Side-chain swaps in a nanobody against the heme-degrading monooxygenase HmoA

The target is HmoA, a heme-degrading monooxygenase from Variovorax. The site considered here combines helical surface, several strand residues and neighbouring loops, and the binder is a nanobody (VHH).

Target sequence: MIKHIVMWKLRGETPEQRRQNAGQLAESFHSLRGRIPGLLHLEIGIDTSGVDYACDVVLYSEFASQADLEAYASHPEHLRVKREVGNLRIARHQVDYFTTRLAA

Starting nanobody: QLQLVESGGGLVQAGGSMRLSCAASGTYDIDAAGWHRQAPGKQRELVARIVDGRTKYDDSVKGRFTISRDNTKNTVYLQMNSLKVEDTAVYYCAADLDYDPYAPYDVFAYWGQGTQVTVSS

Backbone model:
């Protein structure tokens, strides 16, 4: 129903440190599977391009409705993940869009 | 873990002014911040918030209160002018490190312990 796509640049002085931080972020977000009402799909991608204008990590998620996405923002499990990730995220870029396709 | 410490509360006469400060632990960059208050017997309510320099205020404090940030000190302020007895409450600092645009105004990941503001007539 709705795609929620967020890309972050991560804290880290070296590419190795940024990749380790991306792995830590991915582990925290993956822990949301099965805990968020209306969350239909969750994927964390770690950049492999290495270009200087790339973000380090992407959250690709699908929600059944806009209301489910909005409820996710205040969900206790999401707030836990925000605290676990801490200050690792230093820049945010986001695209949300509505689709009528329900299944692949 | 981010820690928030409020200061600057106390007793003030109606019509007076007071400035609250909220210091965030030194290595954390705050993305969004807010001040909430809870009067005796009432629910906690948003007073003011600031995100990317954009501010929002509760109608009861517009024109009297100003929220601001000093990024060099990692500190958030609430300047309170023309204080009224109705402003008496515990004031809480709140913050997020990566603000979600869908988050309700009264939902933040981090909270301070609060500081008492008492306005006497």
């Amino acid at each position: 129903m709705i795609k929620h796509i967020v890309m972050w640049k991560l804290r880290g002085e070296t590419p190795e440190q940024r990749r380790q931080n991306a792995g830590q972020l991915a582990e925290s977000f993956h822990s949301l599977r099965g805990r968020i009402p209306g969350l239909l799909h969750l994927e964390i991608g770690i950049d492999t391009s290495g270009v200087d204008y790339a973000c380090d990590v992407v959250l690709y998620s699908e929600f059944a409705s806009q209301a489910d996405l909005e409820a996710y923002a205040s969900h206790p499990e999401h707030l836990r993940v925000k605290r676990e990730v801490g200050n690792l995220r230093i820049a945010r870029h986001q695209v949300d869009y509505f689709t009528t396709r329900l299944a692949a | 873990q981010l820690q928030l410490v409020e200061s600057g509360g106390g007793l003030v006469q109606a019509g007076g002014s007071m400035r609250l400060s909220c210091a965030a632990s030194g290595t954390y960059d705050i993305d969004a911040a807010g001040w909430h208050r809870q009067a005796p017997g009432k629910q906690r309510e948003l007073v003011a918030r600031i995100v990317d320099g954009r501010t929002k205020y509760d109608d009861s404090v517009k024109g009297r209160f100003t929220i601001s940030r000093d990024n060099t000190k990692n500190t958030v302020y609430l300047q309170m002018n023309s204080l009224k007895v109705e402003d008496t409450a515990v004031y809480y600092c709140a913050a997020d490190l990566d603000y979600d645009p869908y988050a309700p105004y009264d939902v933040f990941a981090y909270w301070g312990q609060g500081t008492q503001v008492t306005v006497s007539s």

On the target, the helical part of the site lies between Gln66 and Arg83. Strands supply Trp8, Arg92, Gln94 and Asp96, and loops add Arg11, Gly86, Asn87 and Arg89. Residues are numbered sequentially along each chain, with no antibody numbering scheme.

Every structure and outcome below is a computed prediction, and none is a laboratory measurement. Each variant makes one swap in the reference, meaning the best design so far, and is compared with it. The first reference is the starting nanobody, which has no reliably predicted position on HmoA.

1. Glutamate in place of Asp29, in the nanobody's CDR1, is predicted to be tolerated, with no real gain or loss. The swap keeps the negative charge and lengthens the side chain by one carbon, but the glutamate finds no consistent partner on the target. The starting design remains the reference.

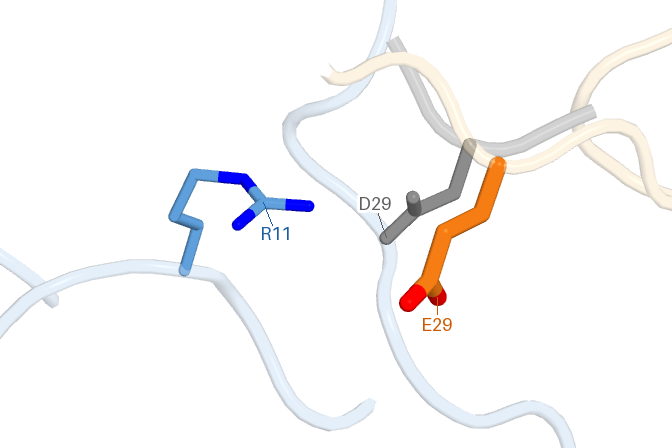
Glutamate in place of Asp29 near target Arg11, with the old side chain in gray, the new one in orange and target residues in blue. The close-ups each come from a single predicted structure, whose polar contacts are dashed; the text follows the consensus of the predictions, so the two can differ.

2. Leucine in place of Pro104, in CDR3, leaves predicted binding about where it was. A ring that restricts the backbone gives way to a flexible hydrophobic side chain, yet the nanobody's placement is uncertain with either. The swap is not kept.

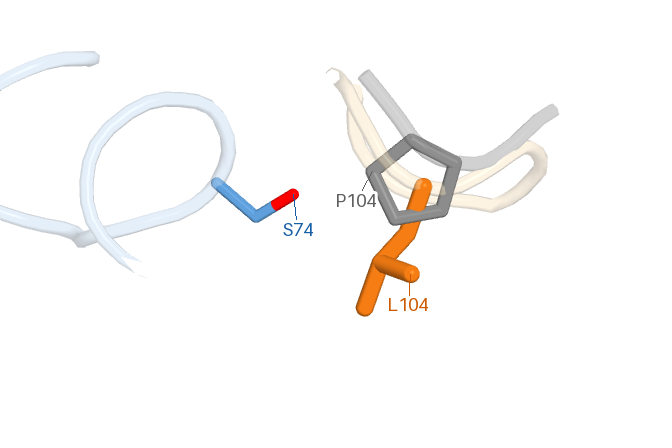
Leucine in place of Pro104, shown with target Ser74.

3. Glutamine in place of Val107, also in CDR3, is predicted to diminish binding. Neither version docks convincingly, so contacts cannot explain the drop. A compact nonpolar side chain may simply suit this position better than a longer polar one.

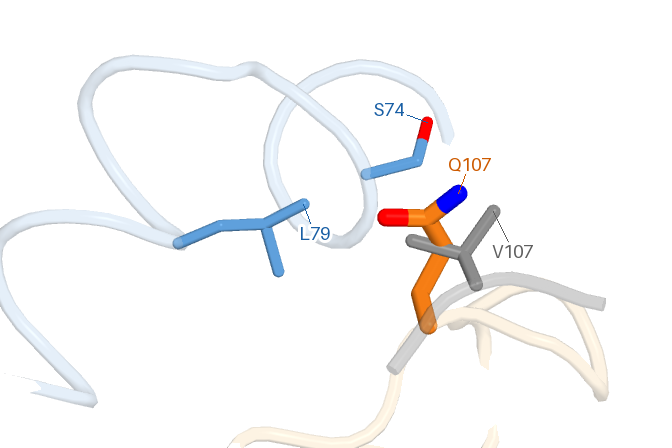
Glutamine in place of Val107, with target Ser74 and Leu79.

4. With lysine in place of Asp100 in CDR3, the variant is inferior by the score. Reversing the charge could be unwelcome at a site with several arginines and a lysine. That is only an inference, since neither design has a dependable pose.

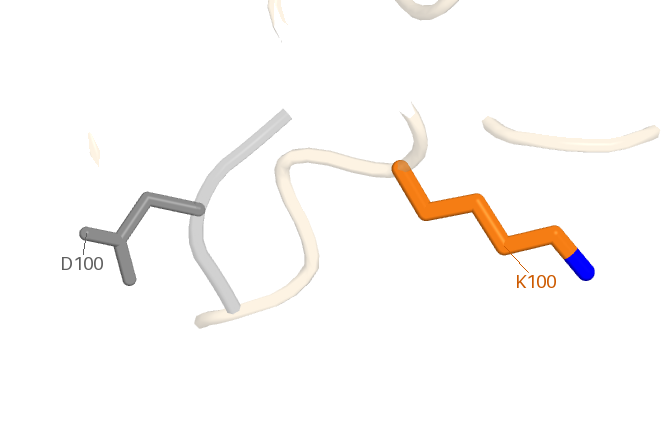
Lysine in place of Asp100, with the old binder laid onto the new pose and no target residue near enough to draw.

5. Lysine in place of Pro104 is predicted to be neutral. The binding geometry stays unresolved, and in this background a positive charge does no more for the position than leucine does. The reference keeps its proline.

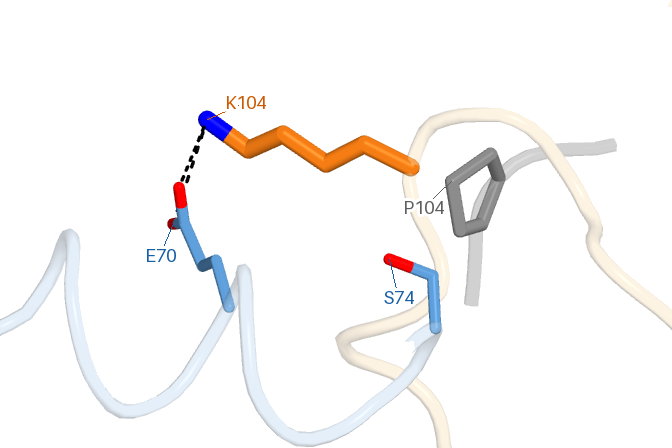
Lysine in place of Pro104, alongside target Glu70 and Ser74.

6. Isoleucine in place of Val107 is predicted to destabilize the complex. This is a conservative swap that keeps the branched, nonpolar character and adds one carbon. There are no trustworthy contacts to compare, but with glutamine also losing ground, size may matter here as well as polarity.

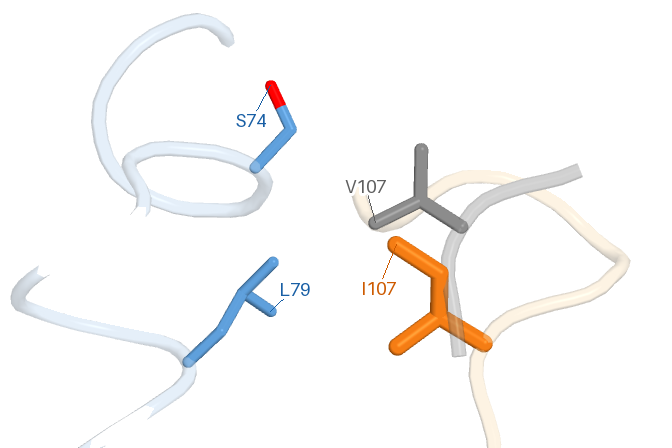
Isoleucine in place of Val107, with target Ser74 and Leu79.

7. The variant with lysine in place of Tyr102, in CDR3, is predicted to bind worse. It trades a broad aromatic ring for a thin, charged chain. Because neither design settles on the target, the loss cannot be assigned to a particular interaction.

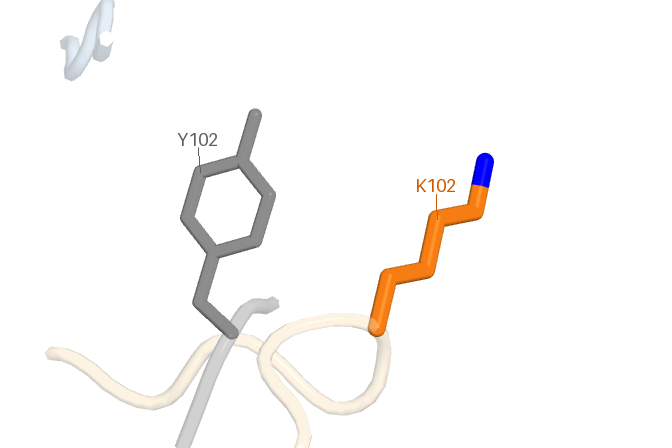
Lysine in place of Tyr102, with the old binder superimposed on the new pose and no target residue close enough to show.

8. Glutamine in place of Asp100 is predicted to be damaging. Again the placement is too uncertain to read contacts from. Still, removing the negative charge and reversing it both cost something, which suggests that the carboxylate itself is useful.

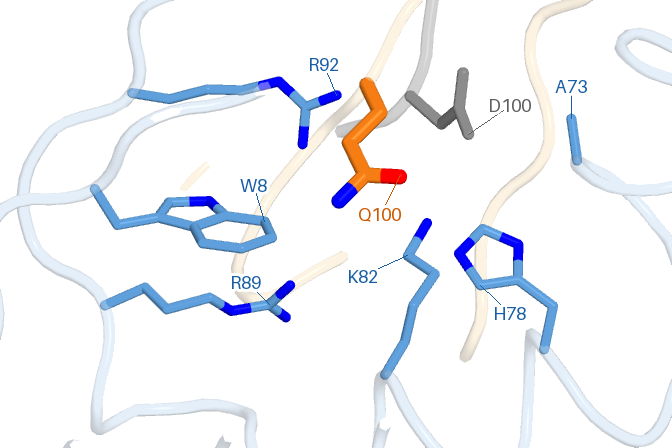
Glutamine in place of Asp100, among target Trp8, Ala73, His78, Lys82, Arg89 and Arg92.

9. Threonine in place of Ala103, in CDR3, is predicted to boost binding. The nanobody now has a credible pose, in which Thr103 only grazes target Ala73 and Lys82. Such light contact hardly explains the gain. One possibility is that threonine, which branches close to the backbone, favors a loop shape that presents its neighbours to the target. This variant becomes the reference.

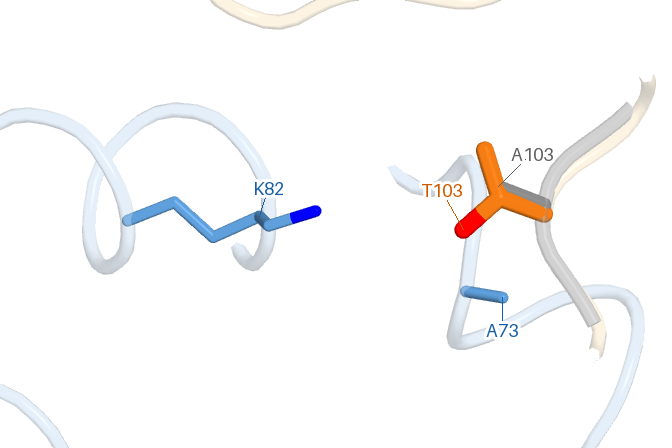
Threonine in place of Ala103, with target Ala73 and Lys82.

10. Tyrosine in place of Asp100 is predicted to destabilize the complex. In the new reference, the aspartate forms a salt bridge with Arg92 on a target strand. A bulky, neutral tyrosine cannot supply that pairing, and the pose becomes uncertain. Lysine, glutamine and tyrosine all lack the negative charge, which is the simplest explanation for their shared outcome.

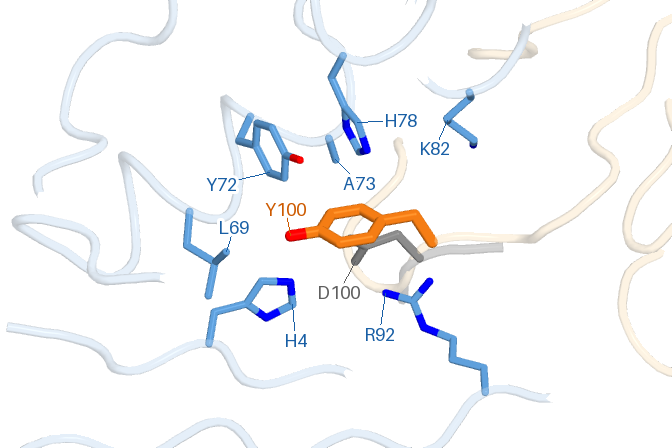
Tyrosine in place of Asp100, with target residues including Leu69, Tyr72, His78, Lys82 and Arg92.

11. Lysine in place of Tyr102, this time with Thr103 present, is predicted to diminish binding sharply. The tyrosine lies against target Leu69, Glu70 and Asp96, and hydrogen bonds to that aspartate. With lysine, the nanobody no longer docks reliably. Two nearby acids might seem to invite a positive charge, but the ring's shape and packing surface appear to be worth more.

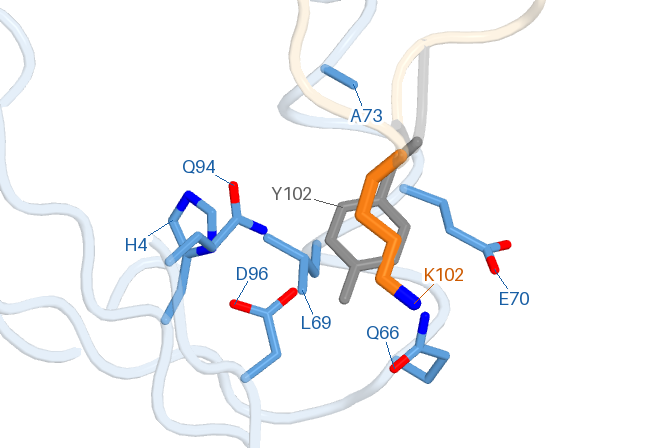
Lysine in place of Tyr102, with target residues including Gln66, Leu69, Glu70, Gln94 and Asp96.

12. With tyrosine in place of Leu97 in CDR3, the nanobody is predicted to bind worse. Leucine rests on the target loop at Gly86 and Asn87, whereas the tyrosine variant has no well-defined placement. Packing against glycine means approaching the backbone closely, and a larger, rigid ring may fit that surface poorly.

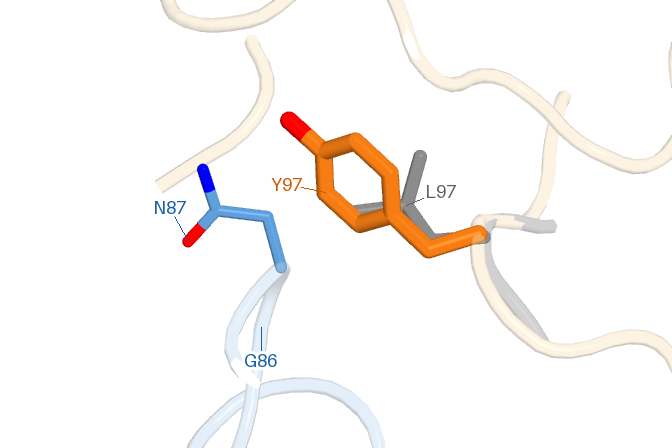
Tyrosine in place of Leu97, beside target Gly86 and Asn87.

13. Valine in place of Tyr110, at the end of CDR3, is inferior by the score. Tyrosine packs against target Arg83, while valine scarcely reaches it. An aromatic ring offers a broad face to arginine's long side chain, and losing that surface probably accounts for the decline.

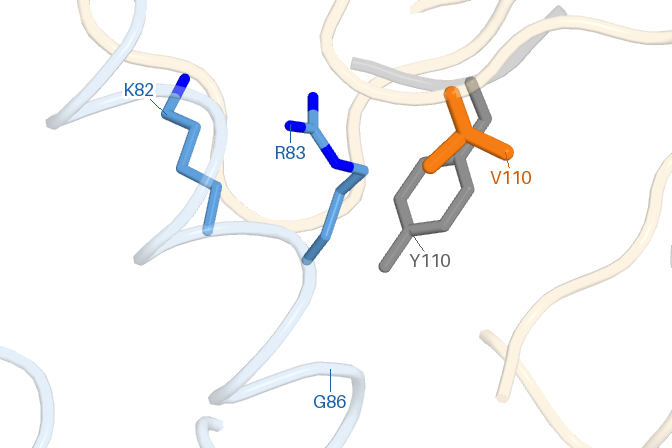
Valine in place of Tyr110, with target Lys82, Arg83 and Gly86.

14. Isoleucine in place of Asp98, in CDR3, is predicted to be severely damaging. The aspartate hydrogen bonds to target Trp8 and sits against target Arg89 and Arg92, forming salt bridges with both. Isoleucine's side chain can make none of those polar interactions, and the pose loses its definition. This positively charged patch appears to need an acidic partner.

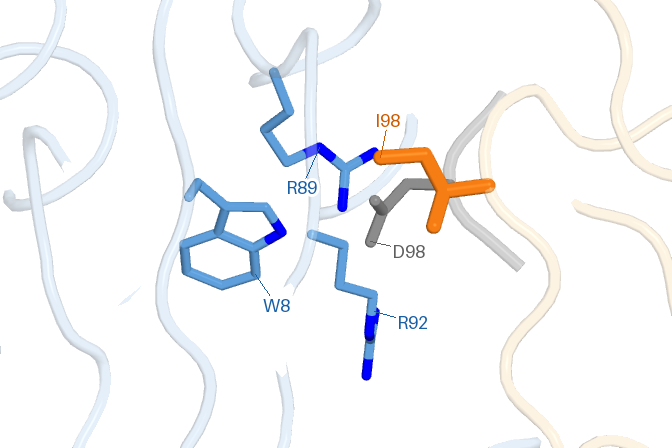
Isoleucine in place of Asp98, with target Trp8, Arg89 and Arg92.

15. Proline in place of Ala109, in CDR3, is predicted to stabilize the complex greatly. It retains alanine's backbone hydrogen bond to target Arg83 and adds packing against target Lys82. Elsewhere, the nanobody's Asp100 gains a salt bridge to that same lysine, while its Tyr102 stops packing against target Asp96. Proline restricts backbone rotation, so it may hold the loop in a productive shape as well as contributing surface. The reference now carries Thr103 and Pro109.

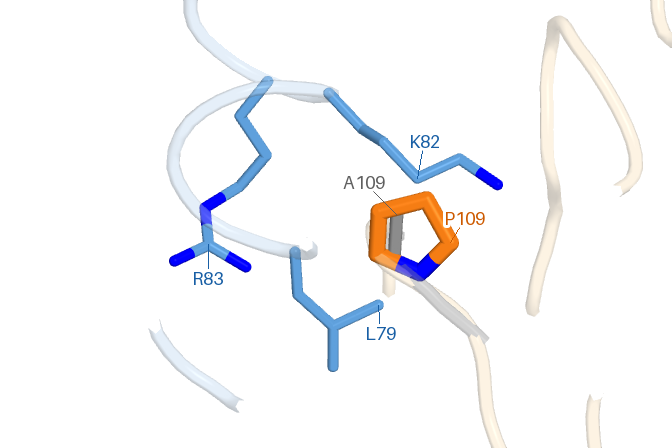
Proline in place of Ala109, with target Leu79, Lys82 and Arg83.

16. The variant with leucine in place of Pro109 is predicted to bind far worse. Leucine presses against target Leu79, Lys82 and Arg83, but the backbone hydrogen bond to Arg83 is gone. The nanobody's Asp100 also loses its salt bridge to target Lys82, and its Val107 comes away from target Ser74 and Leu79, although Tyr102 regains contact with target Asp96. The larger side chain seems to win local packing at the expense of the surrounding loop. Proline outranks both a smaller and a larger residue, which points to its ring geometry as the useful feature.

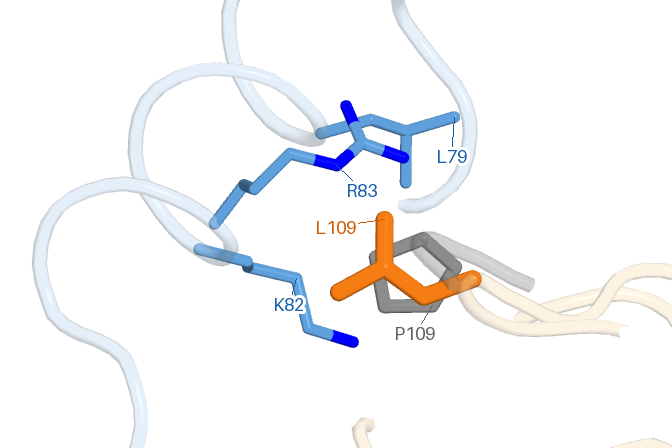
Leucine in place of Pro109, with target Leu79, Lys82 and Arg83.

17. Tryptophan in place of Tyr99, in CDR3, is predicted to be tolerated without benefit. Either ring makes only glancing contact with target Lys82 and Arg92, so the extra aromatic surface apparently goes unused. Tyrosine stays in the reference.

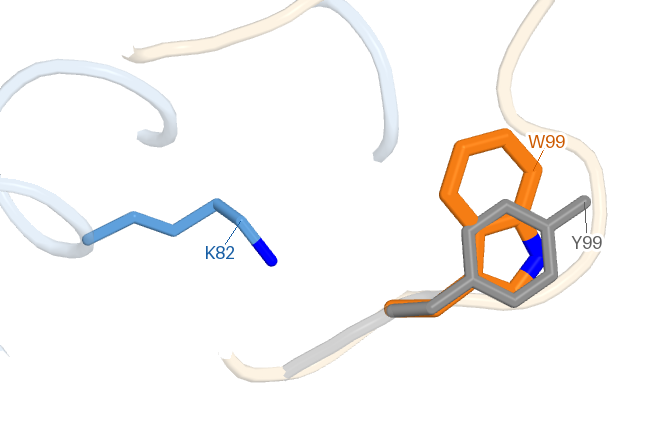
Tryptophan in place of Tyr99, near target Lys82.

18. Arginine in place of Pro104 is predicted to be advantageous. Both residues lean on target Ser74, but arginine adds a backbone hydrogen bond to it, with no salt bridge in evidence. Restoring the backbone NH that proline lacks could explain this. Leucine and lysine also have that NH and make no difference in variants 2 and 5, but those lack Thr103 and Pro109. The gain may therefore depend on an already seated loop, or on arginine itself. The swap is carried forward into the reference.

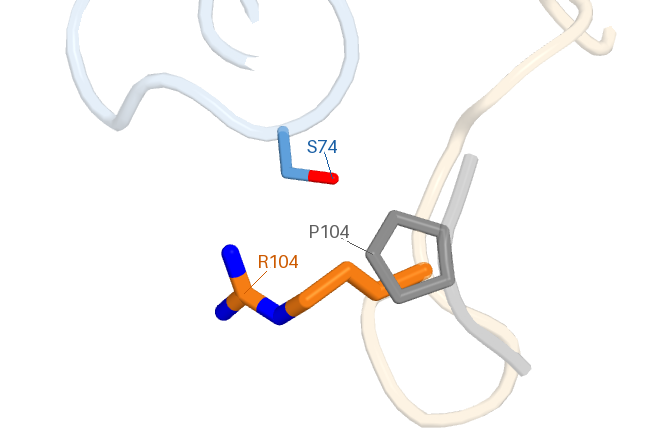
Arginine in place of Pro104, beside target Ser74.

19. Aspartate in place of Val107 is predicted to destabilize the complex badly. Valine contacts target Ser74 and Leu79, while aspartate keeps only the serine. Other nanobody residues suffer too: Asp100 loses its salt bridge to target Lys82, Tyr102 its hydrogen bond to target Gln66, and Pro109 the contact it has with target Leu79 in this reference. A charge beside that leucine probably unsettles the loop. Together with the glutamine and isoleucine results, this argues for a side chain that is both small and nonpolar, and valine stays.

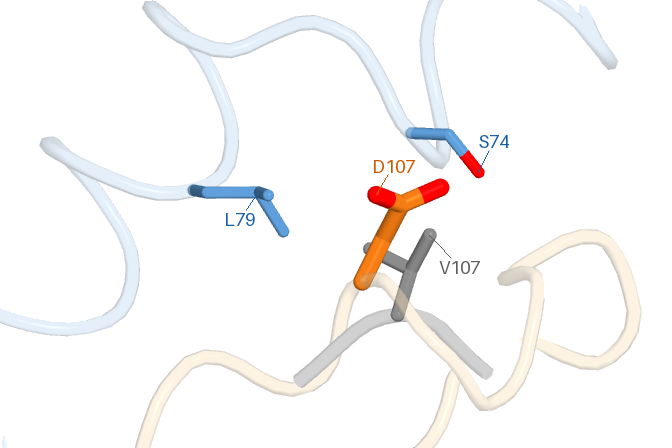
Aspartate in place of Val107, with target Ser74 and Leu79.

The best design overall is variant 18, with threonine in place of Ala103, arginine in place of Pro104 and proline in place of Ala109. It is far superior to the start by the score, and its interface is predicted with confidence.

Final nanobody: QLQLVESGGGLVQAGGSMRLSCAASGTYDIDAAGWHRQAPGKQRELVARIVDGRTKYDDSVKGRFTISRDNTKNTVYLQMNSLKVEDTAVYYCAADLDYDPYTRYDVFPYWGQGTQVTVSS

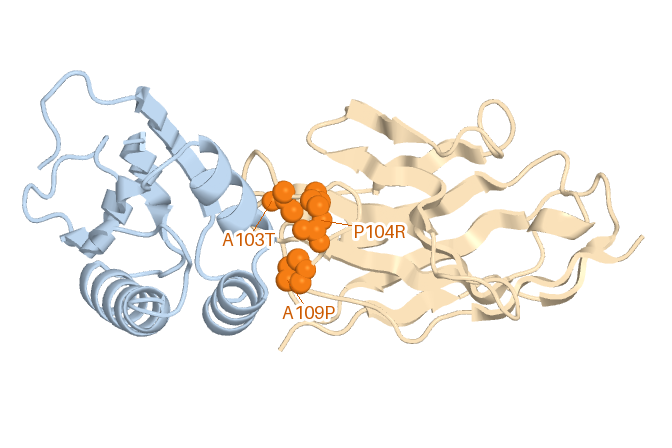
The whole final complex, with HmoA in pale blue, the nanobody in pale orange and the side chains that differ from the start as orange spheres.

For this target, the predictions favor an interface carried almost entirely by CDR3, with acidic side chains facing HmoA's basic patch. The nanobody's Asp98 pairs with target Arg89 and Arg92, hydrogen bonds to target Trp8 and makes a backbone hydrogen bond to target Lys82. Its Asp100 bridges target Lys82 and Arg92 while resting on target His78. The nanobody's own Asp96 also pairs with target Lys82, although no variant tests its importance.

Around those charges, the predictions favor closely matched shapes. Tyrosine suits nanobody position 102, against target Leu69 and Glu70 with a hydrogen bond to Gln66. It also suits position 110, where it lies on target Arg83 and hydrogen bonds to the backbone of Lys82 and Arg83. Leucine suits position 97 beside target Asn87, and valine suits position 107 against target Ser74 and Leu79. The nanobody's Tyr28 and Pro101 add untested contacts with target Asn87 and Gln94, respectively. Threonine at 103, arginine at 104 and especially proline at 109 are preferred, plausibly for how they shape and anchor the backbone, while position 99 accepts tyrosine or tryptophan.

The swaps to avoid, by these predictions, are those that remove the acid at nanobody position 98 or 100, give up the ring at 102 or 110, add bulk at 97, 107 or 109, or put a polar or charged side chain at 107. A swap that adds local packing can still be predicted to bind worse if the rest of the loop loses its contacts.